The surface this binder covered was mostly one face of a helix, where small alanines and a few larger nonpolar side chains lay between exposed glutamates, along with a neighboring patch from much later in the chain. It belonged to a response regulator from bacteria of the Terrabacteria group, possibly one domain of a longer protein.

The target's sequence: MPVEVLICDDQEAFRSAAREVVAAVKGFEVVGLVETGEESVVAAGRLRPDLVLMDVNLPDIDGLEASRRITGADPKVVVLLLSTYDLEEFSSRIAGSGAIGFISKATFGPEVLCEVWARAAATD

The starting design, a helical minibinder of 64 residues: MSREEFDKKFRAFLKALREGDHEEVFSIFLKAYEEARKEGDHRQFKEFFNYFLIVFEAKLRKKQ

Co-folded model of the target and the binder:
Amino acid sequence: MPVEVLICDDQEAFRSAAREVVAAVKGFEVVGLVETGEESVVAAGRLRPDLVLMDVNLPDIDGLEASRRITGADPKVVVLLLSTYDLEEFSSRIAGSGAIGFISKATFGPEVLCEVWARAAATD
Amino acid sequence: MSREEFDKKFRAFLKALREGDHEEVFSIFLKAYEEARKEGDHRQFKEFFNYFLIVFEAKLRKKQ
């Protein structure tokens, strides 16, 4: 069964790039694309994805808050936070978000996605 | 450049890459660089370049 991925980012260019990353990894598929934090919470409840790729900077609620709501409603959903900034800037805020981890958009790609998911699966 | 212009350029890049039009791929990249240099828009060029690399890495992995 493929890992079902929901992508949340308000930039079309990044949503397209992230879709390419997911398509490049065997056993992953995109089941939804949303543009706002509130849309991601609704979509996660409806679609029940295995993984959410969540941009921190969203136009309504931020990705940390969206992650907290998603994982609070369904702890089985894994959220990976994405940002244009480095992990050090957000490290203390990530702990309260329910997210499994954080990747800089500058380093995001198929290999990093695989590594993060493997870590998430290992800690189950 | 505006977010709309950014998105338009990126769509053109993806189309050129999909079609194997490598000259157009590099043309779009070079135009983005020249615009950033002239306007001093370093953050937006870095963003375009990062997304460009994400797509290239994904395409290379599928070939392996």

Every structure and outcome described here was computed, so the effects are plausible predictions that no experiment has checked.

At the start, the binder's first helix rested F6 and F10 on the target's A13 and placed D7 and R11 beside its E12. The binder's third helix ran along the target from Q11 to A24 and reached P110 and E111. Each variant was made from the working design, the best one up to that point, and compared with it.

The outcome of K62Y was no real change in predicted binding. The binder's lysine had rested on the target's A24, and the tyrosine kept that contact while reaching P110. Binder A58 moved from the target's E20 to P110, while I54 lost its packing on A17 and R61 its packing on A24. The gains and losses may simply have cancelled, and the lysine stayed.

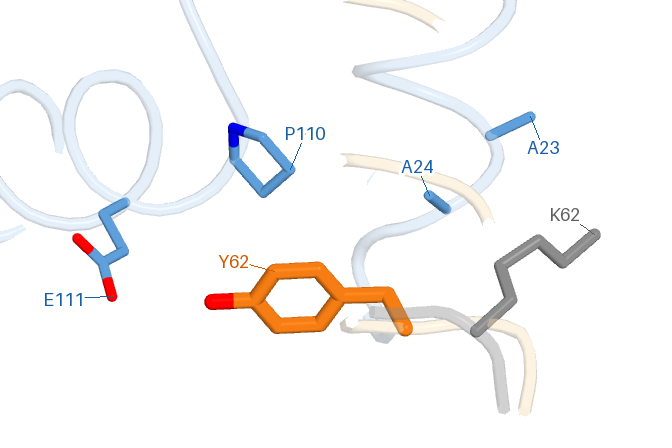
K62Y beside the target's A24, P110 and E111, with the old side chain in gray, the new one in orange and target residues in blue. Each close-up shows one of several predicted models, with close polar atoms joined by dashes; the discussion ignores those that don't recur across predictions.

The F10L variant was predicted to be a worse binder than the working design. The binder's phenylalanine had covered the target's A13, and with leucine there was no reliable placement of the binder to inspect. An alanine leaves room for a broad side chain, and leucine may have been too small to fill it.

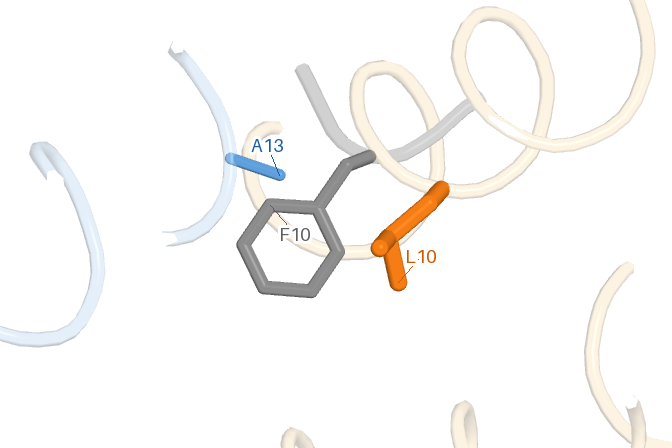
F10L next to the target's A13.

The binder bearing K59M was expected to stick about as well as the working design. Methionine gave up the lysine's salt bridge to the target's E20 and only grazed that residue, but the binder's K62 formed a bridge to E20 instead. That handover could explain the tie. The replacement was not kept.

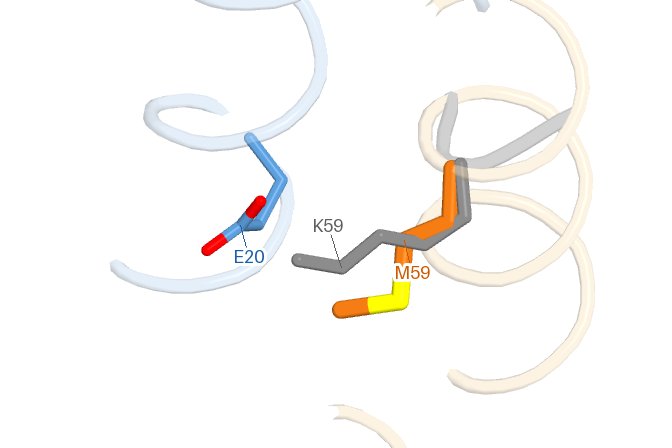
K59M next to the target's E20.

F6Y/I54L/E57Q/R61N brought a predicted loss of binding. On the binder, F6 had touched the target's A13, I54 had touched A17, and E57 had no stable partner. R61 had lain across the target's A24 and P110, with a hydrogen bond to the A24 backbone and a salt bridge to E111. Asparagine would struggle to span that distance, but the variant's position on the target was uncertain and no single replacement could be blamed.

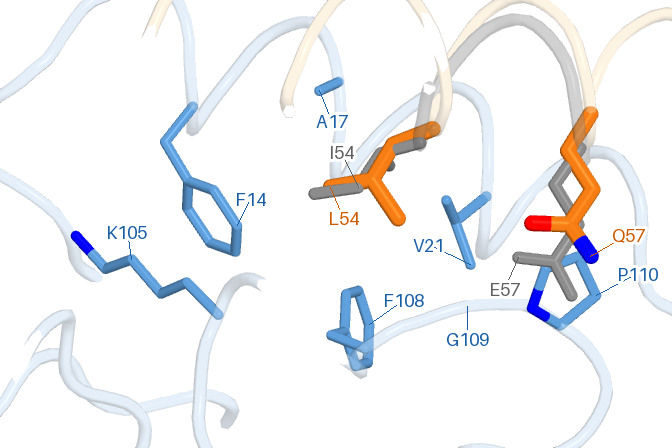
I54L and E57Q near the target's F14, A17, F108 and P110.

F10Q/I54K/A58I/R61Y also made a worse binder in the prediction, again without a dependable arrangement of the two chains. It put polar side chains where the binder had covered the target's A13 and A17, enlarged the alanine facing the target's E20, and traded the arginine near E111 for a ring. Burying polar groups against alanines is usually costly, though these effects could not be separated.

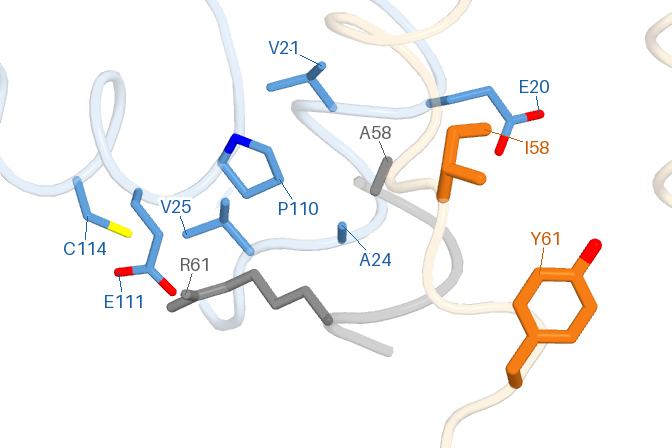
R61Y and A58I, with the variant laid onto the earlier design's pose, near the target's E20, V21, A24 and P110.

With Y51R, the binder was expected to hold the target less well. Its tyrosine had hydrogen-bonded to the target's Q11 and packed against A13 and F14. The variant could not be placed with confidence, but a flexible, charged arginine seemed a poor substitute for a ring on that nonpolar patch.

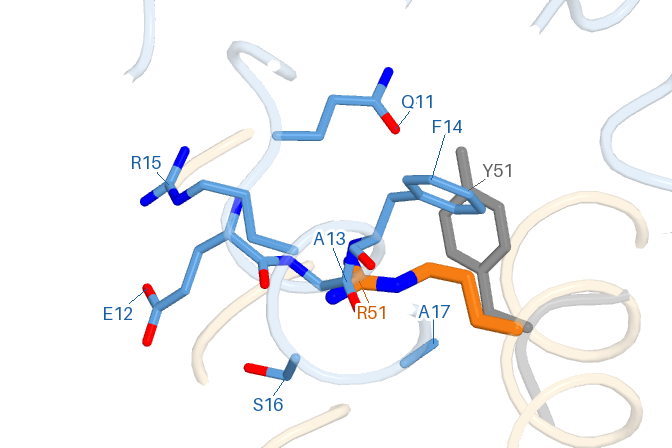
Y51R, with the variant laid onto the earlier design's pose, near the target's Q11, A13 and F14.

F10W produced no real change in computed binding and was set aside. Tryptophan fared better than leucine had, consistent with the target's A13 suiting a broad aromatic cover. That reading was tentative, since this variant's placement was uncertain too.

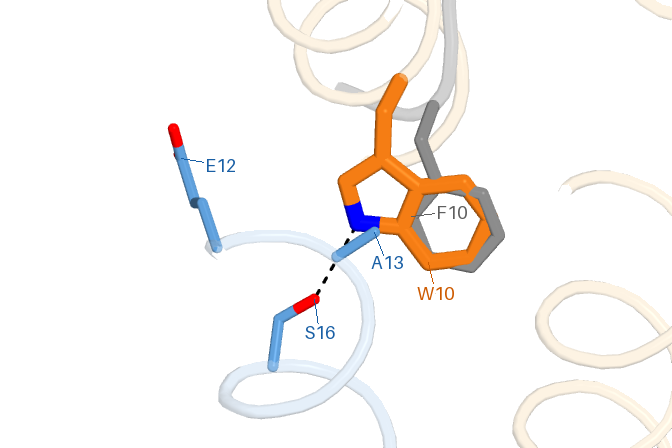
F10W near the target's E12, A13 and S16.

The R3F/F6A/L14F/I54L variant was modelled as a worse binder than the working design. The binder's R3 and L14 had only brushed the target's Q11 and S16, while F6 and I54 had packed on A13 and A17. Removing the F6 ring might have uncovered A13, but no trustworthy complex emerged to show which replacement mattered.

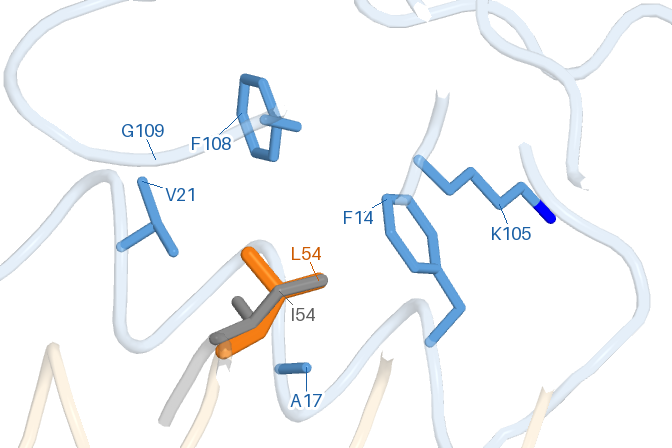
I54L among the target's F14, A17, V21 and F108.

The binder bearing R61Y alone was predicted to stick far better, and it became the working design. The arginine's hydrogen bond to the target's A24 backbone and its salt bridge to E111 were gone. In their place, the tyrosine packed against A24, V25, P110 and E111. A rigid ring probably suited this largely nonpolar nook better than a flexible side chain whose salt bridge had to compete with water. The same replacement had been part of a losing combination earlier, which showed how companions can mask a useful change.

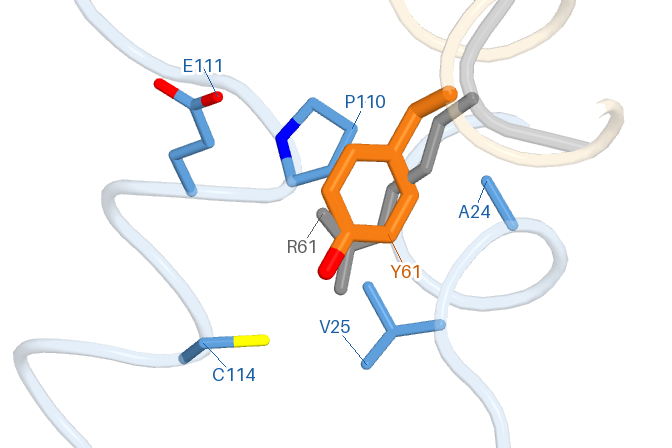
R61Y among the target's A24, V25, P110 and E111.

The outcome of E57R was a gain in predicted binding, and it too was carried forward. The binder's glutamate had hardly reached the target's P110, whereas arginine hydrogen-bonded to the backbone of A106 and F108 and lay against T107. Arginine can donate hydrogen bonds to backbone carbonyls, which glutamate cannot, and that likely helped anchor this edge. The binder's N50, Y51 and I54 also gained packing on the target's A106, Q11 and F108, respectively, while V55 lost touch with E20.

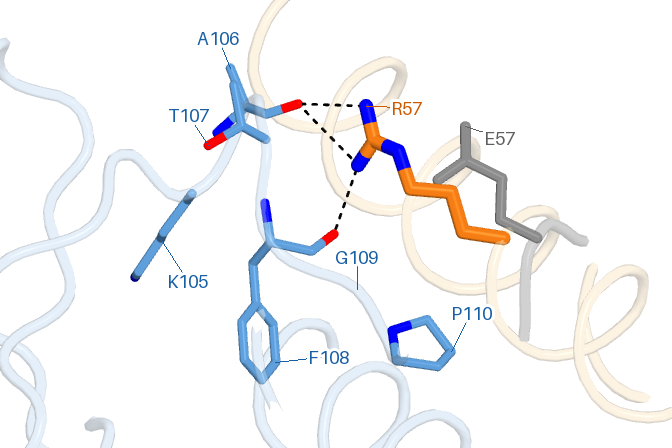
E57R beside the target's A106, T107 and F108.

L14F, now on its own, gave a worse predicted binder than the working design. The leucine had skimmed the target's S16. Phenylalanine reached the target's E20, while the binder's D7 lost its packing on E12. These contacts did not clearly explain the loss, although the larger ring may have nudged the first helix out of place.

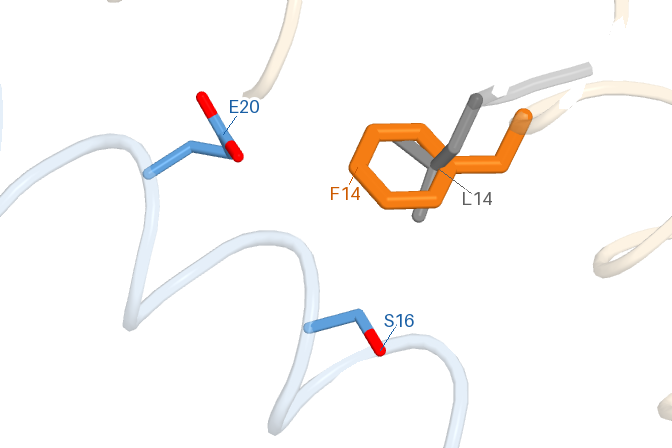
L14F near the target's S16 and E20.

The binder bearing D7N/R43K/I54V/K63D was expected to stick better and became the working design. Asparagine at binder position 7 still touched the target's E12, without aspartate's like-charge repulsion. Valine at 54 kept the target's A17 but no longer reached F14 or F108, and positions 43 and 63 had no lasting target contact before or after. Elsewhere, binder R57 added packing on the target's G109, Y51 lost its hold on Q11, and K59 lost its salt bridge to E20. Relief of the repulsion was a plausible contributor, but no variant isolated it.

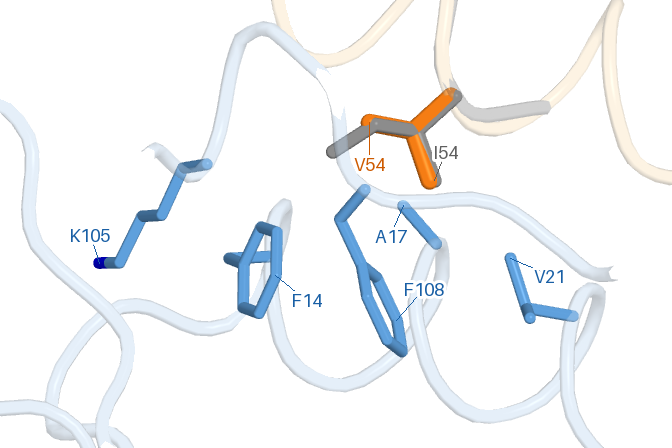
I54V among the target's F14, A17, V21 and F108.

K46R left predicted binding essentially unchanged and was not adopted. Neither side chain made steady contact with the target, and the replacement preserved the charge, so there was little reason for a difference.

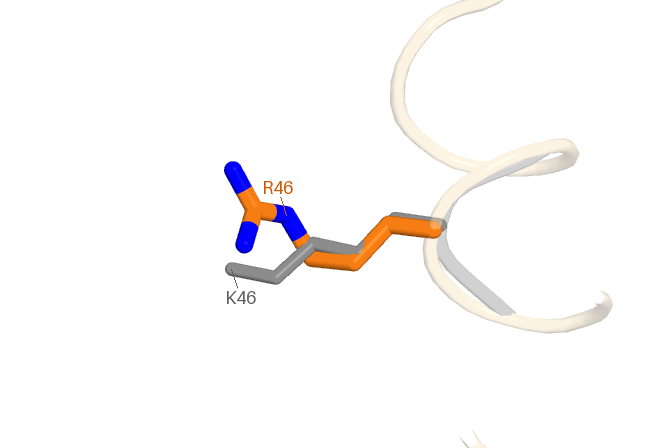
K46R, with no target residue close enough to be drawn.

The Y61Q variant was computed to be a far worse binder than the working design. Glutamine still touched the target's A24 and P110 but lost V25 and E111. Like the original arginine, it lacked a ring and missed V25, supporting the idea that this nook rewarded broad, flat packing.

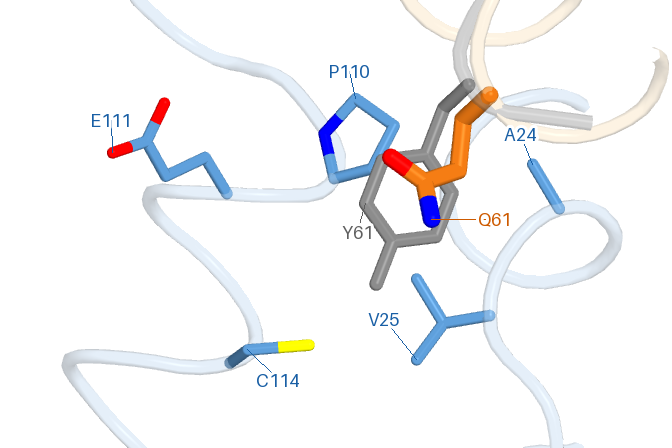
Y61Q among the target's A24, V25, P110 and E111.

The binder bearing K62R was predicted to stick about as well as the working design. Arginine kept the contact with the target's A24 and added a salt bridge to E20 and a hydrogen bond to its backbone. Such bonds may be worth little at an exposed rim, where tyrosine had also made no real difference. The lysine remained.

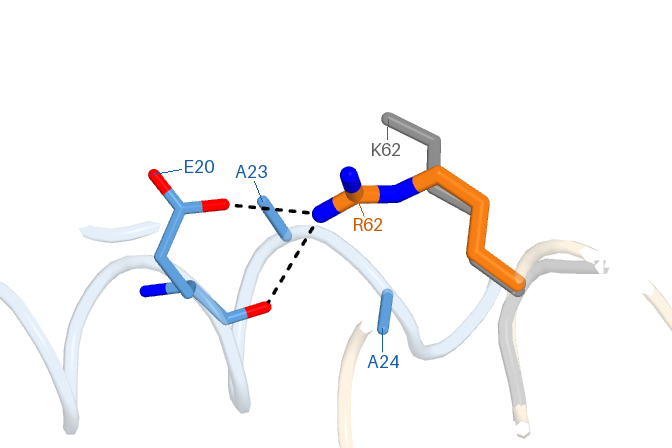
K62R near the target's E20, A23 and A24.

L14F/N50Y/R57E/A58E caused a large loss of predicted binding and left no reliable complex. It repeated the unfavorable L14F, enlarged the binder residue touching the target's A106, and removed the arginine that had bonded to the backbone of A106 and F108. It also put a glutamate where binder A58 had fitted against the target's E20 and V21, inviting crowding and repulsion. Any of these could have contributed.

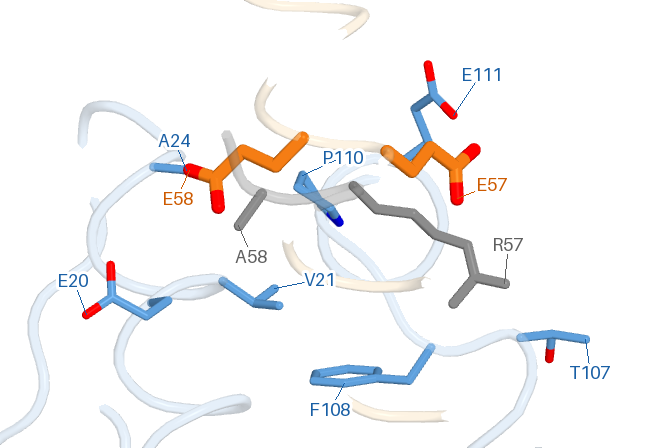
A58E and R57E, with the variant laid onto the earlier design's pose, near the target's E20, V21, T107 and F108.

The best design overall carried D7N/R43K/I54V/E57R/R61Y/K63D. It was predicted to bind far better than the starting design, with a confidently modelled interface.

Its sequence: MSREEFNKKFRAFLKALREGDHEEVFSIFLKAYEEARKEGDHKQFKEFFNYFLVVFRAKLYKDQ

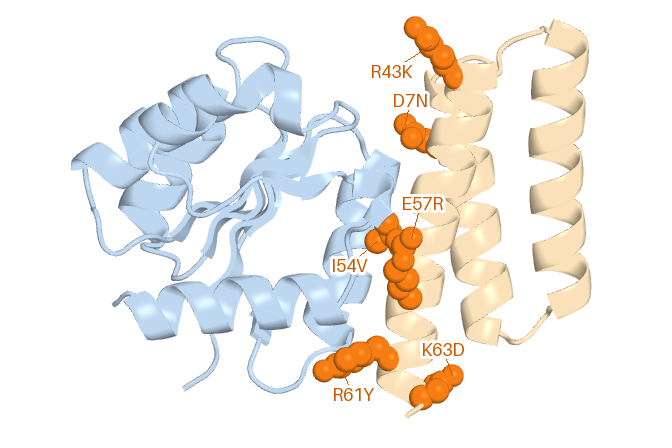
The whole final complex, with the target in pale blue, the binder in pale orange and the side chains that differ from the start as orange spheres.

For this target, the predictions most clearly favored a tyrosine at binder position 61, filling the nook formed by the target's A24, V25, P110 and E111, and an arginine at 57, bonding to the backbone of the target's A106 and F108. They also favored keeping aromatic side chains at binder positions 10 and 51, over the target's A13 and F14. The best design paired these with F6 on the target's A13, compact V54, V55 and A58 along its A17, E20 and V21, and neutral N7 and positive R11 beside its E12, although those choices were not tested singly.

The predictions argued against glutamine or arginine at binder position 61, leucine at 10, arginine at 51 and phenylalanine at 14. Acidic side chains facing the target's E12 or E20 looked unwise, on weaker evidence. Replacements at 46, 59 and 62 made little difference, even when they added a salt bridge, so the predictions favored covering the target's nonpolar patches and reaching its exposed backbone over adding charge pairs at the rim.